Side chain substitutions in a minibinder against a YceI-like protein

The target is a lipid/polyisoprenoid-binding YceI-like domain-containing protein from Domibacillus.

Target sequence: MDKIKWTVDYSQSSIIFDADQVKGLFHSYEAVIESVPGNLVAANIAFMVDLKSIDTGDKNRDAFLVSEKFFDVEKFPDMRFIANNILEHEEHQYELIGEFSLHGITRTESFYATFKGEAEDSDTHEKSSFKGSGTVKRSDYGLADGENMQGALTSDEVHFTLNIQLKKDS

Starting binder sequence: MSEREELRRRLRELLRNGGSLSSSESFELFREFLREFRELGAGGDPEIWRLMFDFFREMFRRRRRERAR

Folding the sequences together gives this model.
């Protein structure tokens, strides 16, 4: 079965994070996604997120987060994930095990995905969607304590949610 | 030379000499490397991870420059 190359429909997609009392999103990111119909553990998945595109709804918080006191985007402009292995745990539930790079540090992390939407549309495989989630600890990546960040990132755990709409590339 | 060594060599070469590639060409080449990376089971090779990340970053930077124009 040939792989399907997907293009992200950015107008219908989002990457959101949640750090306790603060939620935000990233406006700019890129994904490389290829899948095999009927064998999603064989998919190839990579994401890169432009950290300057962070938006918590508070411009002062955003300016702090991109500064050298936190992300230091002049040195480390993005966070990245490339899946090395994909495991199916339950029907339509997948664990993506790969390397996550943030703030100059790379660690193995797991993200969890479900593929829903157009999966049963035998007509085309023209569209698909995936919902991904994962949690990282910002302290694992050398990011400063958030106690004087005015509530911007009050939790060490940062929960990511990816809602990605895909169109077949050809 | 092993297939993993050949992949490392090609990635290094591309990072040094790939400045003339368009964003579209870079994107397609990254897809090819990603396929090969998975087929070879290269996830345990830290240098291949770093090279893949470096190329992905360069590809992303090119797309952003093209959009900004």

Every structure and every change in binding described here is a computed prediction, not a measurement.

The first step changes binder arginine 38 to aspartate and phenylalanine 60 to tyrosine. Carrying both, the binder is predicted to interact far more weakly than the starting design. Originally, Arg38 in helix 2 hydrogen bonds to target Asn44, and Phe60 in helix 3 lies against target Tyr29, Glu30, Met48, Val49 and Asp50. The variant cannot be placed reliably, and neither substitution can be singled out. The start remains the working design.

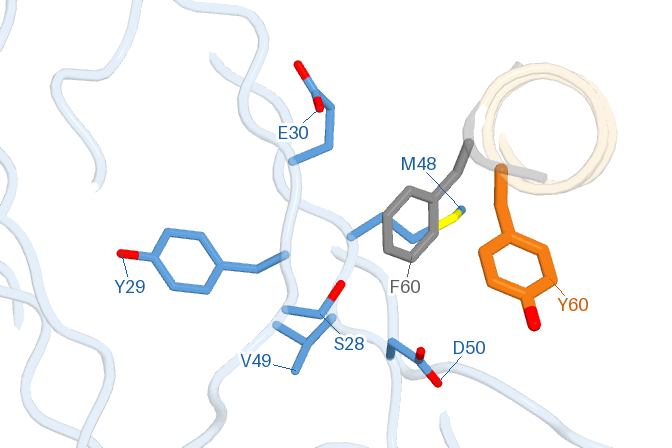
Phenylalanine 60 to tyrosine overlaid on the earlier pose, with the old side chain gray, the new one orange and target residues including Tyr29, Glu30 and Met48 blue. In every panel, a dashed line is a polar contact in that particular model; the discussion ignores those that don't recur across predictions.

Changing phenylalanine 37 to tyrosine and phenylalanine 53 to lysine leaves the predicted hold looser. Binder Phe37 in helix 2 only grazes the target, whereas Phe53 in helix 3 rests among target Arg80, Phe81, Ile82, Glu99 and Ser101. Lysine might be repelled by Arg80, but the new contacts are uncertain.

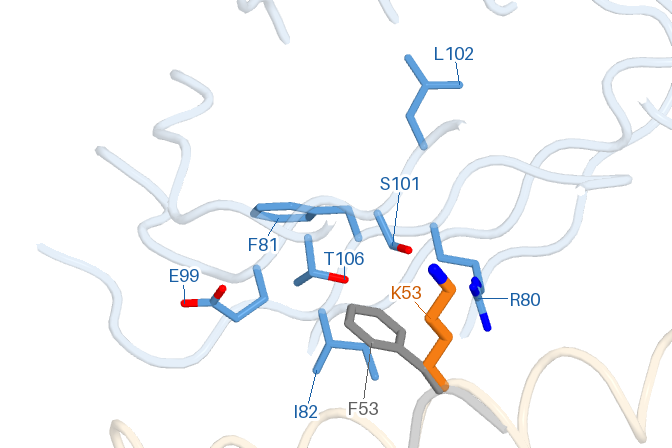
Phenylalanine 53 to lysine, overlaid on the earlier pose near target Arg80, Ile82 and Glu99.

Phenylalanine 60 to methionine comes back with lower predicted affinity. Methionine still touches target Glu30 and Met48 but gives up Tyr29, Val49 and Asp50, and binder Trp49 and Phe53 also lose contacts. A flexible chain probably covers this patch less well than a flat ring.

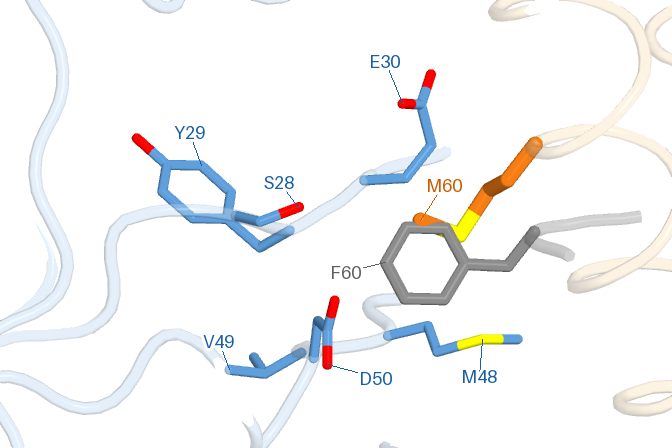
Phenylalanine 60 to methionine beside target Tyr29, Glu30, Met48 and Asp50.

In terms of predicted binding, phenylalanine 30 to valine with arginine 64 to lysine is a setback. Binder Phe30 in helix 2 covers target Val32 and Ala46, while Arg64 in helix 3 forms a salt bridge with target Asp50. The substitutions preserve hydrophobicity and charge, respectively, but shorten both side chains. Lost reach could matter, though there is no dependable structure to show it.

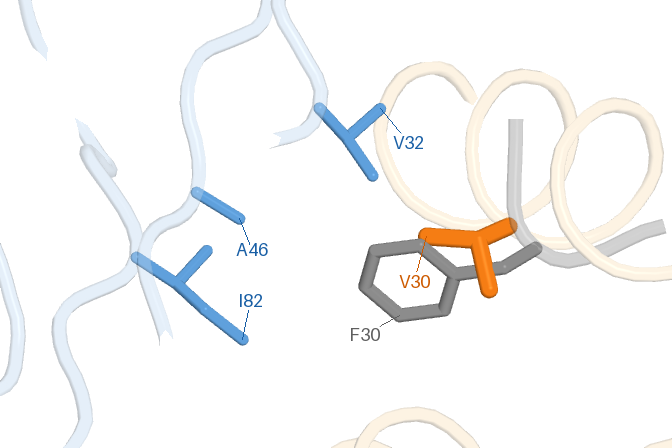
Phenylalanine 30 to valine near target Val32, Ala46 and Ile82.

The computed effect of arginine 63 to methionine plus arginine 64 to phenylalanine is a large reduction in binding. These helix 3 arginines pair with target Glu30 and Asp50. The variant's placement is uncertain, but neither new side chain can form a salt bridge, which suggests that these acids favor polar or positive partners.

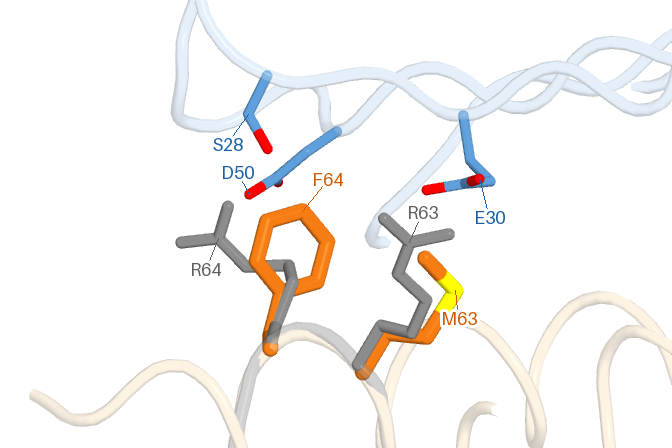
Arginine 63 to methionine and arginine 64 to phenylalanine, overlaid on the earlier pose near target Ser28, Glu30 and Asp50.

With phenylalanine 30 to alanine, the binder forms a weaker predicted interaction than the working design. Alanine keeps contact with target Val32 but no longer reaches Ala46. Other contacts shift too, and binder Arg31 loses its salt bridge to target Glu34. Since this substitution comes alone, it is better evidence that position 30 needs hydrophobic bulk.

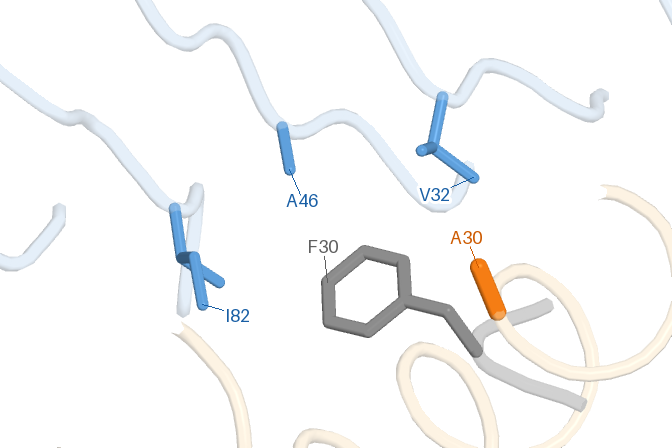
Phenylalanine 30 to alanine near target Val32, Ala46 and Ile82.

Phenylalanine 53 to tyrosine loosens the modelled hold on the target. The only addition is a hydroxyl on the ring that sits among target Arg80, Ile82, Glu99 and Ser101. It may lack room or a hydrogen bonding partner, but the modelled complex is too uncertain to tell.

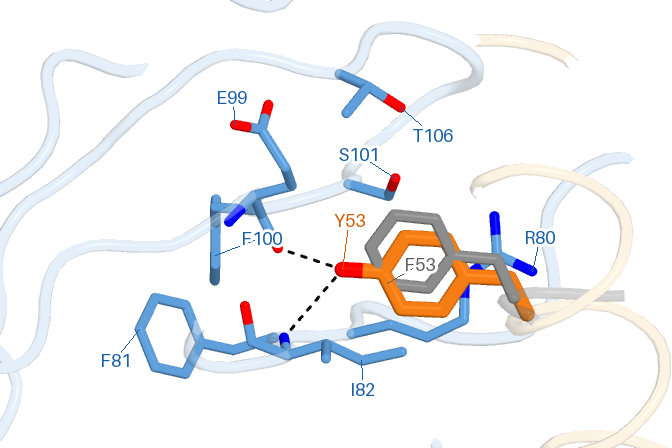
Phenylalanine 53 to tyrosine among target Arg80, Ile82, Glu99 and Ser101.

Leucine 34 to arginine sends predicted affinity sharply down. Binder Leu34, in helix 2, nestles against target Val32 and Asn44. No reliable arrangement emerges for the variant, but burying a charge beside the target's valine would plausibly be costly.

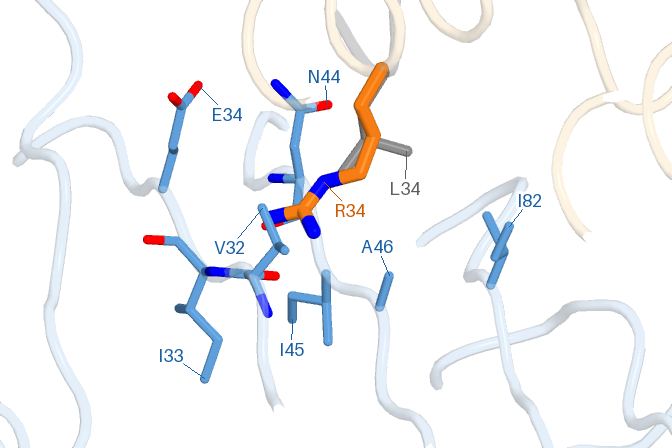
Leucine 34 to arginine, overlaid on the earlier pose near target Val32, Asn44 and Ile82.

For predicted binding, phenylalanine 60 to tyrosine on its own is an improvement, and it enters the working design. The ring retains target Tyr29, Glu30, Met48 and Asp50 and loses Val49, so the contacts do not explain the gain. A hydroxyl may simply suit this partly polar patch. The result also points to binder Asp38 as the likely problem in the first step.

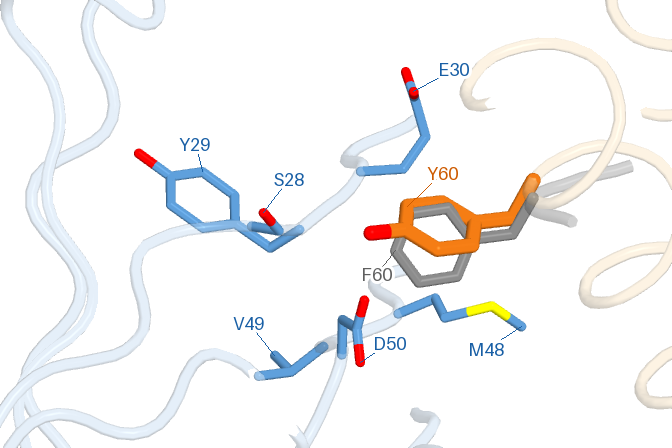
Phenylalanine 60 to tyrosine beside target Ser28, Tyr29, Glu30, Met48 and Asp50.

The effect of arginine 31 to isoleucine with tryptophan 49 to valine is better computed binding, and both are kept. In helix 2, Arg31 pairs with target Glu34 but sits near the like charge of target Lys5. Isoleucine gives up the salt bridge, removes that repulsion and leans on target Lys5 and Val32. In helix 3, Val49 keeps the tryptophan's contact with target Glu99 but not Ile82 or Asn84, and binder Met52 now reaches Ile82. Either charge relief or repacking could account for the gain.

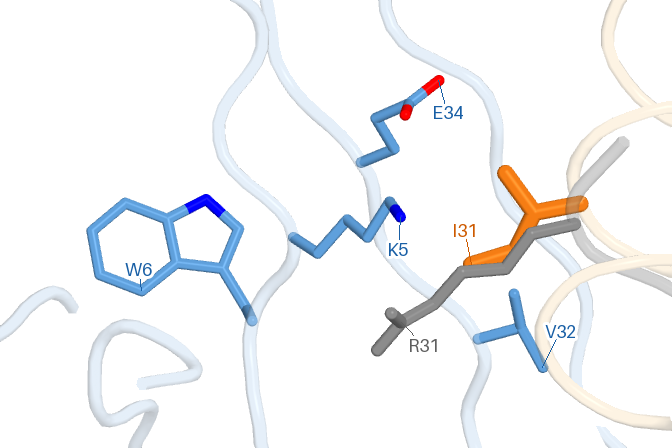
Arginine 31 to isoleucine near target Lys5, Trp6, Val32 and Glu34.

Carrying phenylalanine 53 to histidine and phenylalanine 56 to glutamine, the binder is expected to interact far more weakly than the working design. Both new helix 3 residues hydrogen bond to the target backbone, at Glu99 and Phe47 respectively. However, position 53 loses target Phe81, and position 56 leaves target Glu30, Val32, Ala46 and Met48. The hydrogen bonds apparently do not repay the lost nonpolar contact.

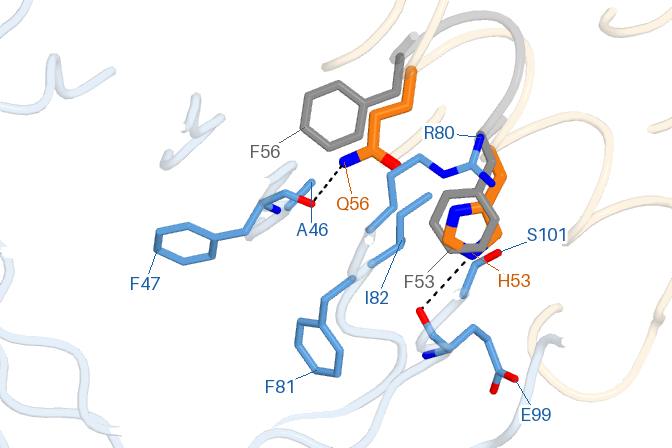
Phenylalanine 53 to histidine and phenylalanine 56 to glutamine near target Phe47, Arg80, Ile82 and Glu99.

Phenylalanine 37 to tyrosine with phenylalanine 56 to isoleucine leaves the predicted hold tighter, and both are carried forward. Binder Tyr37 stays against target Ile82 and Asn84 and adds a hydrogen bond to the latter. Binder Ile56 loses target Val32 but keeps Glu30, Ala46, Phe47 and Met48. The pair may succeed by adding a polar bond while preserving most of the packing, though the credit cannot be divided.

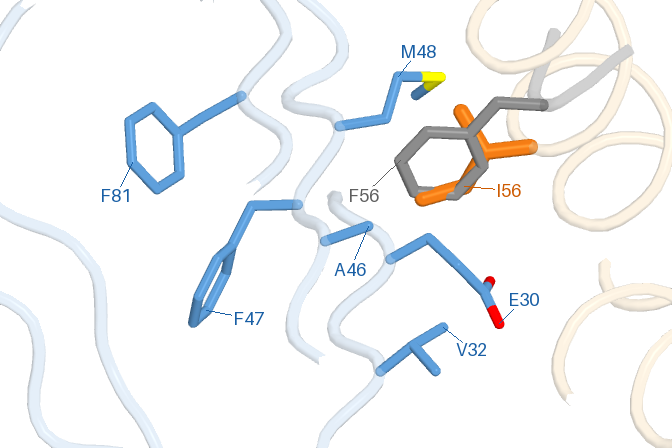
Phenylalanine 56 to isoleucine beside target Glu30, Ala46, Phe47 and Met48.

With phenylalanine 27 to arginine and glycine 43 to alanine, predicted affinity stays about level, and neither is kept. Position 27 in helix 2 trades contact with target Lys5 and Val32 for a hydrogen bond to the backbone of target Trp6. Ala43, in the binder's loop, settles against target Asn84, which glycine only brushes. Gains and losses may cancel.

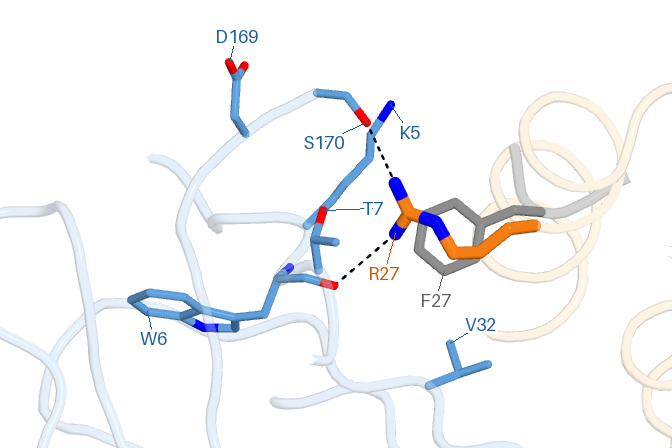
Phenylalanine 27 to arginine near target Lys5, Trp6 and Val32.

In terms of modelled binding, arginine 38 to asparagine is neither a gain nor a loss, so arginine stays. In the working design it hydrogen bonds to the backbone of target Val41, Ala43 and Asn84, while asparagine bonds to target Asn44 instead. A neutral hydrogen bond donor seems sufficient here.

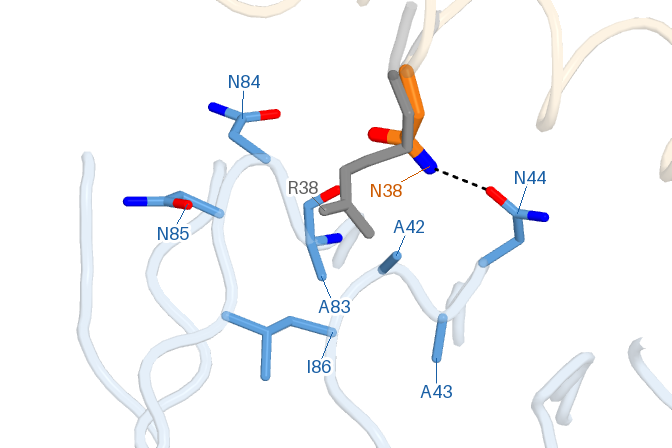
Arginine 38 to asparagine near target Ala43, Asn44 and Asn84.

The predicted effect of leucine 34 to valine with valine 49 to threonine is reduced binding. Binder Val34 still meets target Asn44 and Ile82 but falls short of Ile45, and binder Tyr37 loses its hydrogen bond to target Asn84. Threonine touches target Glu99 just as valine does. Shorter reach at position 34 is a plausible cause, but this step does not isolate it.

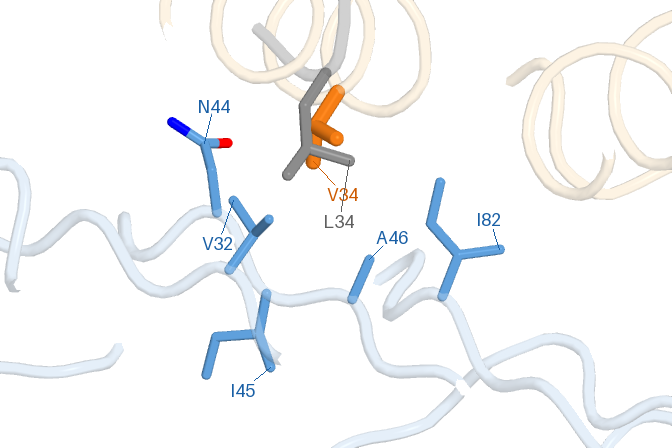
Leucine 34 to valine near target Asn44, Ile45 and Ile82.

Given glycine 43 to alanine and tyrosine 60 to tryptophan, the binder forms a much weaker predicted interaction. In the current working design, Tyr60 hydrogen bonds to target Ser28 and Asp50. Tryptophan covers the same patch and adds target Val49, but makes neither bond. Binder Ala43 again meets target Asn84 and was tolerated in an earlier pair, so suspicion falls mainly on the larger ring and its missing hydroxyl.

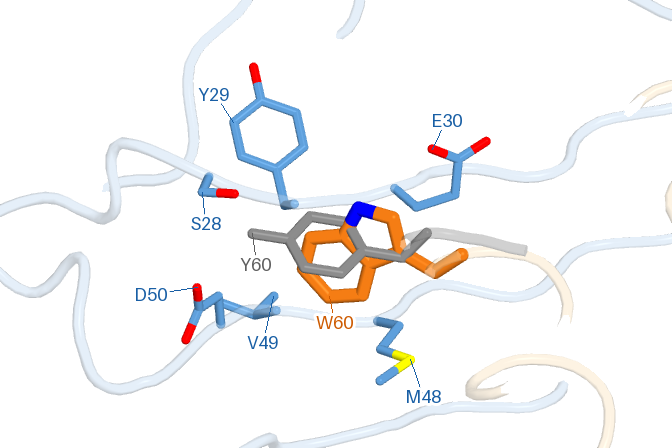
Tyrosine 60 to tryptophan beside target Ser28, Met48, Val49 and Asp50.

Arginine 38 to leucine with valine 49 to histidine leaves the expected hold far looser, with no trustworthy placement of the binder. Leucine cannot replace the arginine's hydrogen bonds to the target backbone, and histidine brings a polar ring to the position facing target Glu99. Either could contribute.

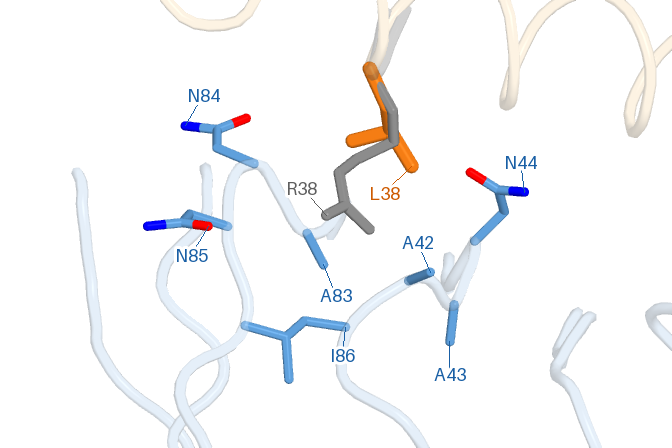
Arginine 38 to leucine, overlaid on the earlier pose near target Ala43, Asn44 and Asn84.

Leucine 34 to tyrosine with phenylalanine 53 to threonine registers little change in predicted affinity and is not adopted. Binder Tyr34 keeps the leucine's contacts and adds hydrogen bonds to the backbone of target Ile45 and Ala83. Binder Thr53 loses target Phe81, Glu99 and Ser101 but hydrogen bonds to target Arg80, which also gains a salt bridge from binder Asp54. The new polar contacts may offset the lost ring.

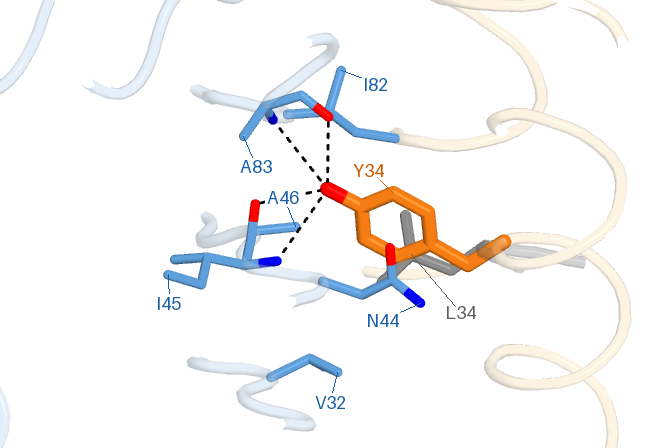
Leucine 34 to tyrosine near target Asn44, Ile45, Ile82 and Ala83.

The best design overall carries arginine 31 to isoleucine, phenylalanine 37 to tyrosine, tryptophan 49 to valine, phenylalanine 56 to isoleucine and phenylalanine 60 to tyrosine. It is predicted to bind far better than the start, with a confidently modelled interface.

Final binder sequence: MSEREELRRRLRELLRNGGSLSSSESFELFIEFLREYRELGAGGDPEIVRLMFDFIREMYRRRRRERAR

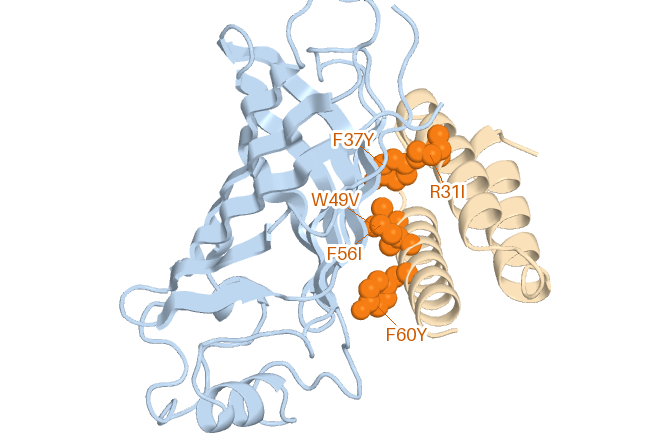
The final complex, with the target pale blue, the binder pale orange and side chains that differ from the start as orange spheres.

The predictions favor a binder that lays hydrophobic side chains from helices 2 and 3 across the target's strands, around Val32, Ala46, Met48 and Ile82. On the binder, that means a bulky residue at 30, an uncharged one with at least leucine's reach at 34, and phenylalanine at 53, although threonine there is tolerated alongside Tyr34. Ile31, Val49 and Ile56 also suit this face, with the caveat that each arrives as part of a pair.

Around that core, the predictions favor polar partners: binder Tyr60 for target Ser28 and Asp50, binder Tyr37 for target Asn84, a hydrogen bond donor at binder position 38, and binder Arg63 and Arg64 near target Glu30 and Ser28. They disfavor alanine at 30, arginine at 34, tyrosine at 53 and methionine at 60. On the less direct evidence of paired substitutions, they also argue against aspartate or leucine at 38, tryptophan at 60, making both 53 and 56 polar, and making both 63 and 64 hydrophobic.